Student: The target is acyl carrier protein from Streptococcus, with this sequence: MTRQAIFEKVVAIAAEYLEEGVVLTEESSVQDGFADSVQLMEFIISLEDAFGIEISDDAVDQFSNLGSVVDYIEANIS

The starting antibody Fv is: VH: QVQLVQSGSELKKPGASVKVSCKASEYTSTYSRMNWVKQAPGQGFEWMGWISTNTGKPTYAQGFTGRFVFSLDTSVSTAYLQISSLKAEDTATYYCANSKGFLPVYWGQGTTVTVSS VL: DVVMTQTPPSLPVNPGEPASISCRSSQSLELFPSRTFLHWYLQKPGQSPQLLIYKLSKRASGVPDRFSGSGSGTDFTLKISWVEAEDVGVYFCSQTLYISTTFGGGTKLEIK

Here is the predicted structure of the unmutated complex.
Amino acid sequence: MTRQAIFEKVVAIAAEYLEEGVVLTEESSVQDGFADSVQLMEFIISLEDAFGIEISDDAVDQFSNLGSVVDYIEANIS
Amino acid sequence: QVQLVQSGSELKKPGASVKVSCKASEYTSTYSRMNWVKQAPGQGFEWMGWISTNTGKPTYAQGFTGRFVFSLDTSVSTAYLQISSLKAEDTATYYCANSKGFLPVYWGQGTTVTVSS
Amino acid sequence: DVVMTQTPPSLPVNPGEPASISCRSSQSLELFPSRTFLHWYLQKPGQSPQLLIYKLSKRASGVPDRFSGSGSGTDFTLKISWVEAEDVGVYFCSQTLYISTTFGGGTKLEIK
């Protein structure tokens, strides 16, 4: 799966949780884009399901932007 | 390490305004939520809300949606808390705190605002 | 808002003895079995708060391993295996699961 294809899928999932009408890029913030921890974790679980991976709490803590999420997924899908 | 340095303590009269500053040593994409937290004398902590250091969009806790304004000056890495129409019950120490995600990790030294006639 | 209730409000302890502080939340702080959004802070006399334990049991950087957090659901405990003079201050639990962050009322730890 190409990095661009991963990014597009991540954006499609993120768009369900983030403000409508915002253009999402690799620089879009993860840590301040969600209303609360419940919403953030729902996003993380949706990523785990969509890509068939596990995302540890430590990995979630390190996510700064969508680019860092894509990097993690790319490194963890086989 | 993020270091937060707040402005000095203030003595004010009821009805006045105050603007507390919180200068960060750096803003990072990981520590993008700047919280404001109130601690009244001899009391615990009351979360007032936060402002995104990436977008400047504030979120206010219930009870802090009126007289309280969060703002940023990103050119000097400084967040501000402005309180208008000061009341005696606003007497407190106000902390800025920088979050990793939703978790406040680095705290300023606090700014004591005393409101008395 | 989630109400956080700490006990005891004051905890006098001899140096070298263990200490235990309880925190209860009005709602579960758990998302799935492995994720709990309960944290502990220490405010030493005249200082701002410092993070001790985050996400139930993880120690913040530089925090000694004599500090440990445990619990589940709505019942949580901070333990100090042995108390040192530098541990005096007020301990607060906190939750960050929901939009409004809330704090416990604090437990003042004192040396007897």

Tutor: Every structure and outcome here comes from a computational prediction, not from an experiment.

Student: Numbering sequentially along each chain, what does VH S29R with VL L97I do?

Tutor: It scores level with the start, which remains the running best. VH R29 only grazes the target, as the serine did. VL I97 keeps the backbone hydrogen bond to target S37 but gives up the leucine's packing against S37 and V38.

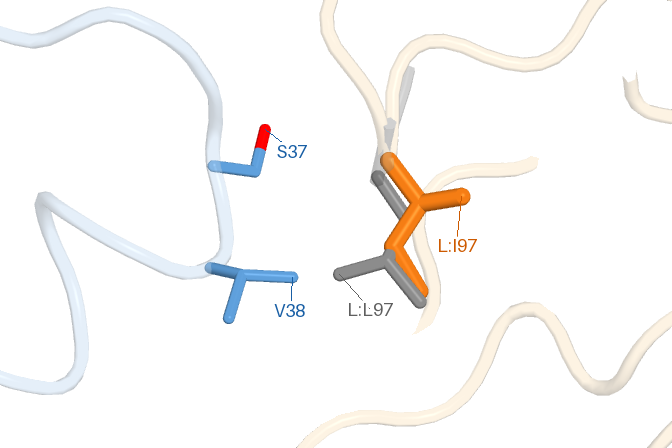
VL L97I beside target S37 and V38, with the old side chain gray, the new one orange and target residues blue. Dashes in these pictures mark polar contacts in a single prediction; the text follows the consensus of the predictions, so the two can differ.

Student: What about VH S32T/R33Y with VL L97Y?

Tutor: That is predicted to weaken binding. VH R33 normally hydrogen-bonds to the backbone of target Q31 and F34, which tyrosine may be unable to reproduce. The variant has no reliable pose, though, and any of the edits could be responsible.

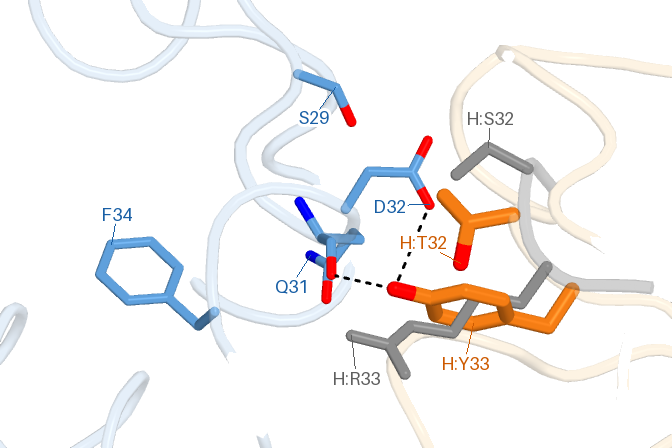
VH S32T/R33Y near target S29, Q31, D32 and F34.

Student: And VH Y31G alone?

Tutor: It scores below the running best, and its placement is uncertain. The tyrosine has no steady contact with the target, so the contacts don't explain the drop.

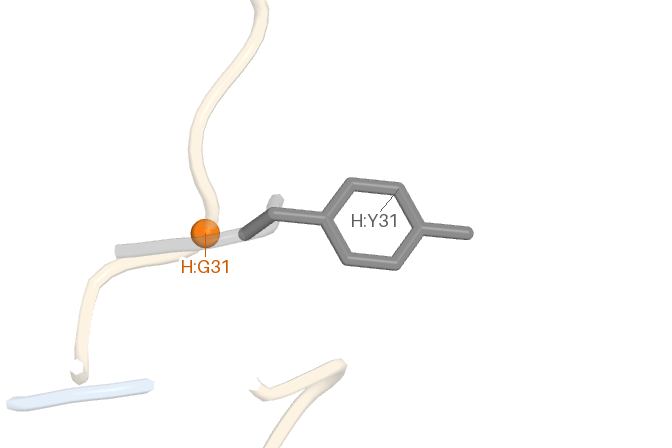
VH Y31G laid onto the earlier design's pose, with no target residue close enough to draw.

Student: How does VH F102P with VL L97F fare?

Tutor: The modelled interaction gets much weaker, with no dependable pose. VH F102, in CDR-H3, lies against target F34, A35, D36, S37 and L40. Proline would cover less of that surface and constrain the loop, but the VL edit may contribute too.

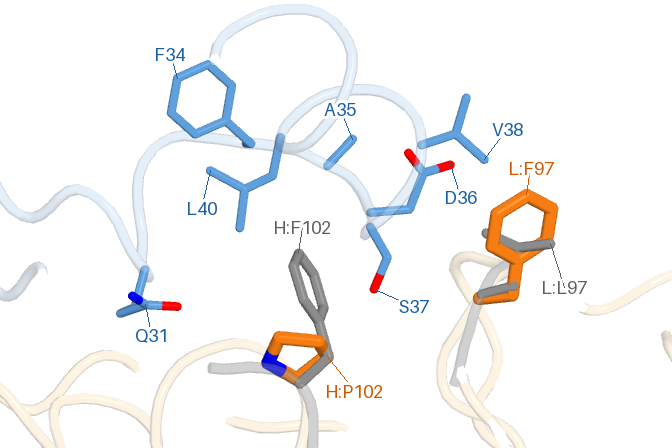
VH F102P and VL L97F by target F34, S37, V38, L40 and their neighbours.

Student: Take VH K100Y with VL S34R/R35M.

Tutor: The prediction is essentially unchanged. VL R34 takes over the salt bridge to target E48 and the hydrogen bond to the I55 backbone from VL R35, while VL M35 packs against target M41, D57 and V60. VH Y100 adds a hydrogen bond to the target D61 backbone, but VH F102 loses target L40. The gains and losses seem to cancel.

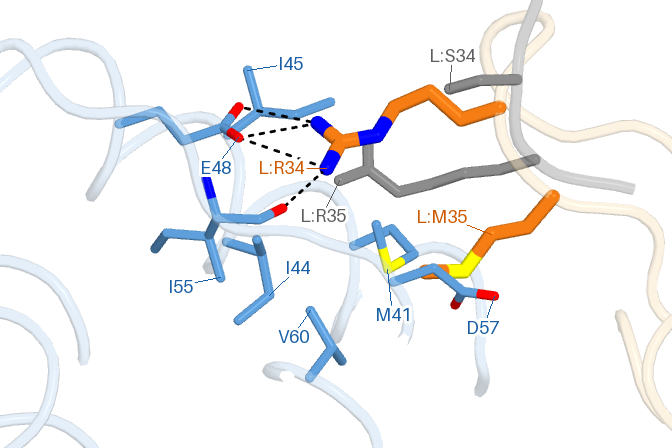
VL S34R/R35M among target residues including M41, E48, I55, D57 and V60.

Student: What happens with VH K100R and VL F37S/L97R?

Tutor: It scores far below the running best and cannot be placed with confidence. VL F37 and L97 normally cover target S37, V38 and M41 between them. Polar replacements plausibly suit that largely greasy patch poorly, though no edit is isolated.

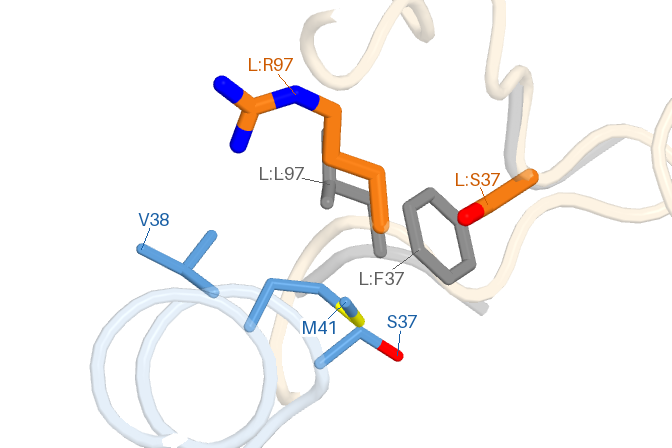
VL F37S/L97R laid onto the earlier design's pose, near target S37, V38 and M41.

Student: And VH R33T/G101T/F102Y?

Tutor: Predicted binding holds steady. VH T33 loses the arginine's hydrogen bonds to the target Q31 and F34 backbone. However, VH Y102 keeps most of the ring's packing and bonds to that F34 backbone itself, and VH T101 reaches target L40, which may compensate.

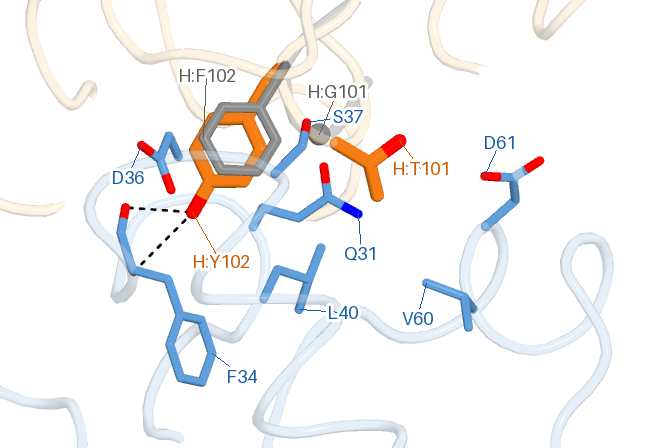
VH G101T/F102Y near target residues including Q31, F34, S37 and L40.

Student: What about VH G101S with VL L31F/L97F?

Tutor: It ties with the running best. VH S101 adds a hydrogen bond to target D61. VL F31 trades target V38 for E42 and I45 while staying on M41, and VL F97 keeps the backbone bond to target S37 and the contact with V38. The contacts shift without a net benefit.

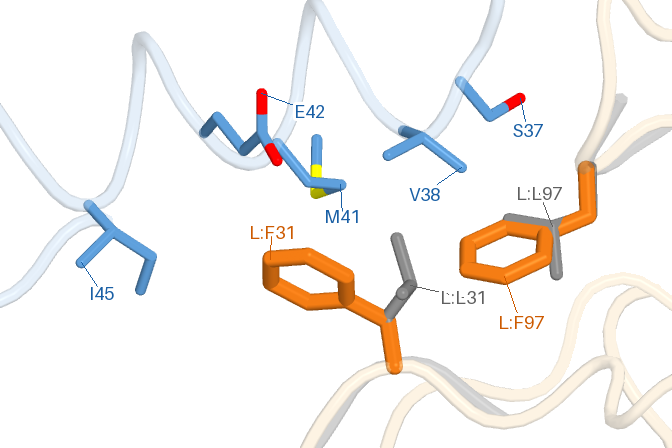
VL L31F/L97F beside target S37, V38, M41, E42 and I45.

Student: Does VH K57L with VL Y98H change anything?

Tutor: The modelled interaction stays about the same. Neither residue at VH 57 touches the target consistently. VL H98 only brushes target V38, where the tyrosine packed, suggesting that this contact is a modest one.

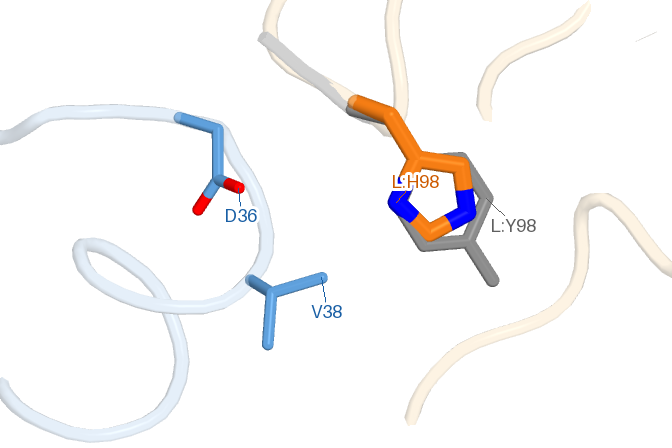
VL Y98H near target D36 and V38.

Student: How about VH F102G with VL L31I/F37R?

Tutor: The modelled interaction gets weaker, and the pose becomes unreliable. Two aromatic rings disappear, one from around target F34 and L40 and one from S37 and M41. Lost hydrophobic packing is a likely cause, but the edits can't be separated.

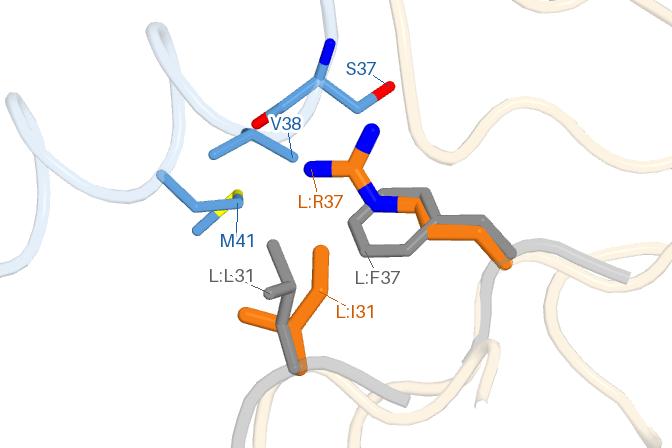
VL L31I/F37R laid onto the earlier design's pose, by target S37, V38 and M41.

Student: And VH F102Y with VL F32W/K58Y?

Tutor: This is predicted to weaken binding greatly, leaving no trustworthy pose. VH F102Y was tolerated in other company, so suspicion leans toward VL. Tyrosine cannot make VL K58's salt bridges to target D57 and D58, and tryptophan may be too large where VL F32 meets target I45.

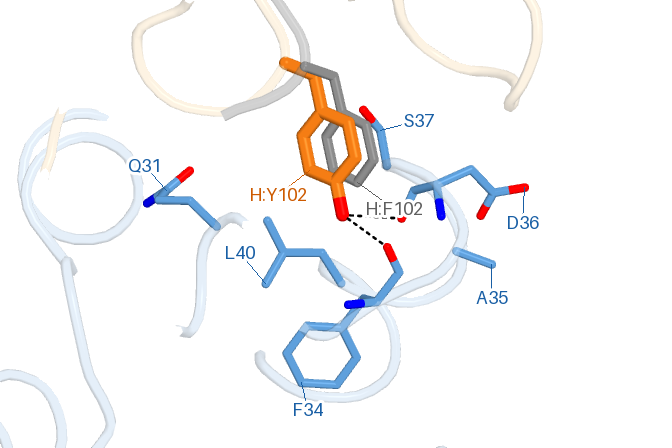
VH F102Y near target Q31, F34, A35, D36, S37 and L40.

Student: What does VL L97H do by itself?

Tutor: It scores well below the running best, a large drop from a single edit. Leucine rests against target S37 and V38, and the more polar histidine may fit poorly there and disturb the backbone bond to S37. Without a firm pose, that remains an inference.

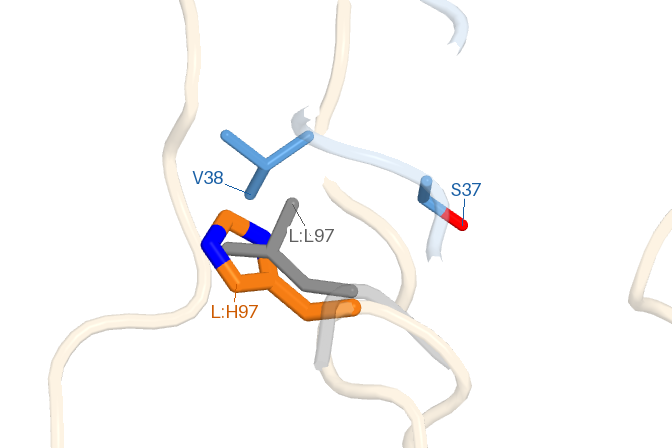
VL L97H beside target S37 and V38.

Student: What about VL F32H/L97I?

Tutor: It scores above the start and becomes the running best, so both edits carry forward. VL H32 hardly reaches target I45, where phenylalanine packed, and VL I97 keeps only the backbone bond to target S37. With less packing at both positions, the contacts don't explain the gain.

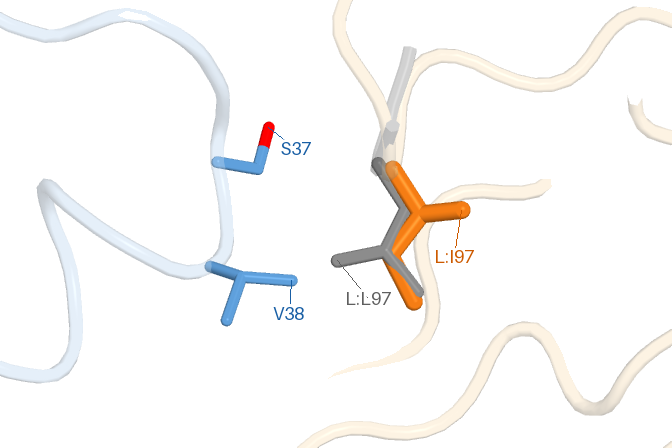
VL L97I next to target S37 and V38.

Student: On that design, what does VL T96N do?

Tutor: The modelled interaction gets far weaker, and the pose is left in doubt. VL T96 hydrogen-bonds to target S37 through its backbone, which asparagine could in principle also do. The position is sensitive, but the contacts don't say why.

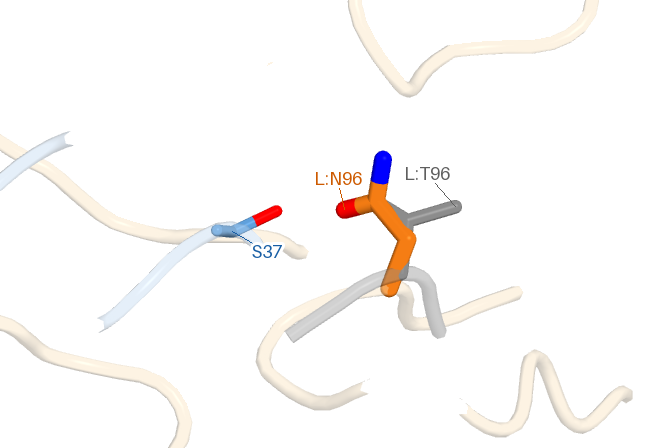
VL T96N beside target S37.

Student: And VH G101W?

Tutor: It is predicted to strengthen binding greatly and is kept in the new running best. Glycine only skims target Q31. Tryptophan packs against target V30, Q31, F34, L40, V60 and F63, bonds to Q31 through its backbone, and donates a hydrogen bond to the V60 backbone. VH K100 loses target D61, while VL K58 gains a salt bridge to it.

This edit stands alone, so it earns the credit. The indole appears to fill a mostly hydrophobic pocket that glycine leaves empty and that serine and threonine are too small to fill.

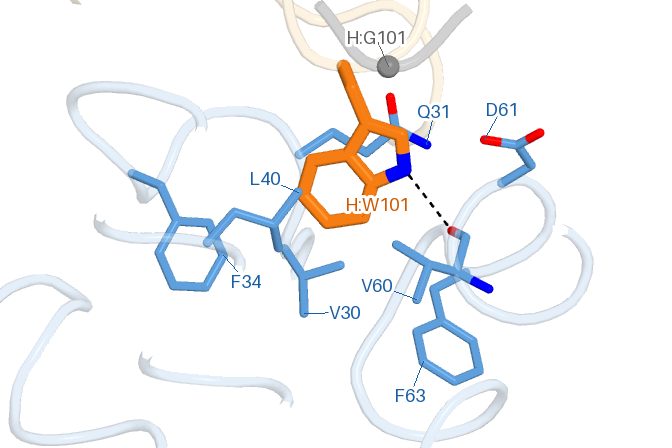
VH G101W among target V30, Q31, F34, L40, V60, D61 and F63.

Student: What about VH Y31G with VL R35W/T96D?

Tutor: The variant scores above the running best and replaces it, with all three edits retained. VL W35 gives up the arginine's salt bridge to target D57 and its bond to the I55 backbone, but spreads across target M41, I44, S56, D57 and V60. VL D96 preserves the backbone bond to target S37. VH G31 makes only glancing contact, and its loop loses some hold on target S29, Q31 and D32.

The broader hydrophobic packing is a plausible source of the gain, but it isn't isolated. VH Y31G scored lower on its own earlier, so being carried along doesn't show that it helps.

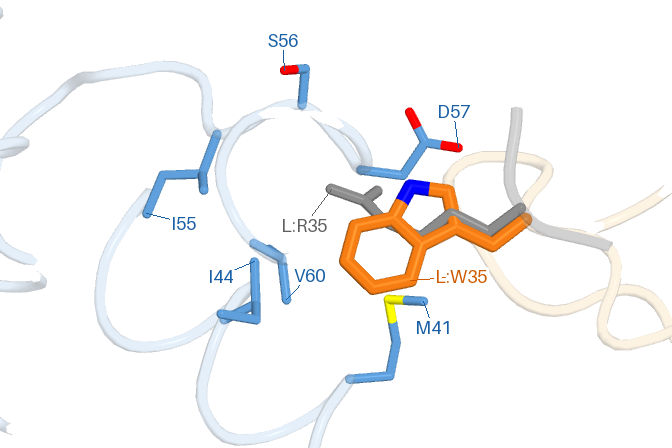
VL R35W against target M41, I44, I55, S56, D57 and V60.

Student: How does VL P33R/I97L/Y98G compare?

Tutor: There is no real change in predicted binding, so the running best stays. VL R33 makes a salt bridge to target E48, where proline had no steady contact. Against that, VL L97 lacks the backbone bond to target S37 and VL G98 loses the packing on V38, so it looks like an even trade.

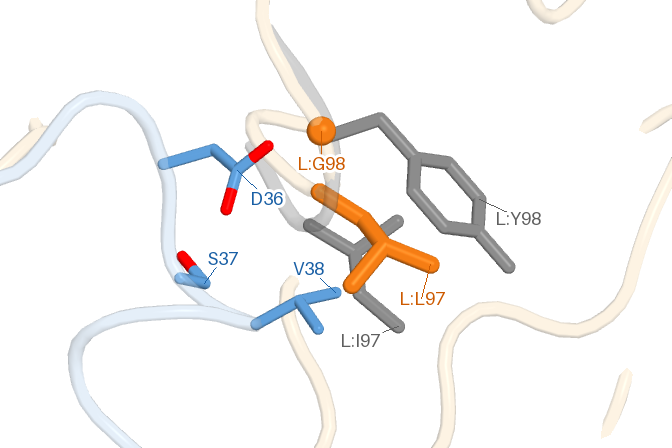
VL I97L/Y98G near target D36, S37 and V38.

Student: And VL I97F?

Tutor: It scores below the running best and is dropped. The ring keeps the backbone bond and adds packing against target S37 and V38, but VL L31 loses both of those residues and VL Y98 loses V38. In this setting, the larger side chain seems to displace its neighbours.

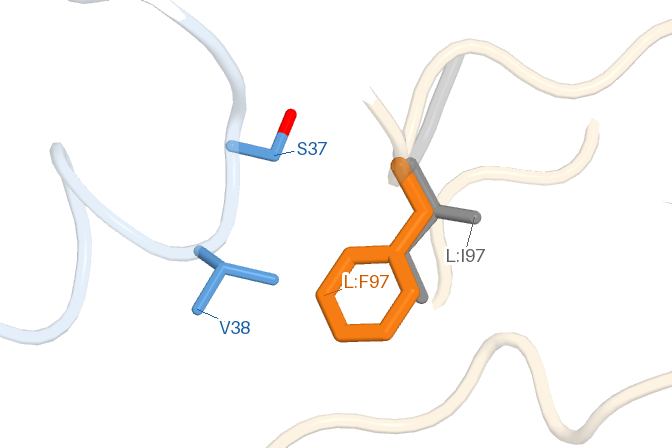
VL I97F beside target S37 and V38.

Student: Which design is best overall?

Tutor: The one with VH Y31G/G101W and VL F32H/R35W/T96D/L97I, which scores far above the start and has a confidently modelled interface: VH: QVQLVQSGSELKKPGASVKVSCKASEYTSTGSRMNWVKQAPGQGFEWMGWISTNTGKPTYAQGFTGRFVFSLDTSVSTAYLQISSLKAEDTATYYCANSKWFLPVYWGQGTTVTVSS VL: DVVMTQTPPSLPVNPGEPASISCRSSQSLELHPSWTFLHWYLQKPGQSPQLLIYKLSKRASGVPDRFSGSGSGTDFTLKISWVEAEDVGVYFCSQDIYISTTFGGGTKLEIK

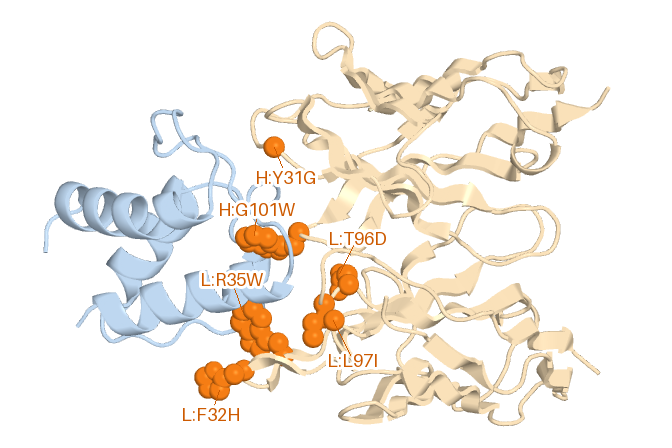
The final complex, with the target pale blue, the binder pale orange and side chains that differ from the start as orange spheres.

Student: So what does this target want from a binder?

Tutor: The predictions favor large aromatic side chains on its hydrophobic surfaces. The clearest case is tryptophan at VH 101, reaching target V30, F34, L40 and V60. They also favor keeping an aromatic ring next door at VH 102 and, less certainly, tryptophan at VL 35 over target M41, I44 and V60.

Around target S37 and V38, fit seems to matter more than bulk. The best design uses backbone hydrogen bonds from VL 96 and 97, with aspartate and isoleucine there, and hydrophobic support from VL L31 and F37. The acidic residues have polar partners: VL K55 meets target D61, VL K58 meets D57, D58 and D61, and VH S52 bonds to target D32, with VH R33 and W50 packed alongside.

The predictions argue against asparagine at VL 96, histidine at VL 97, and phenylalanine in place of that position's isoleucine. On the weaker evidence of combined edits, they also discourage removing the rings at VH 102 and VL 37 or the charge at VL 58.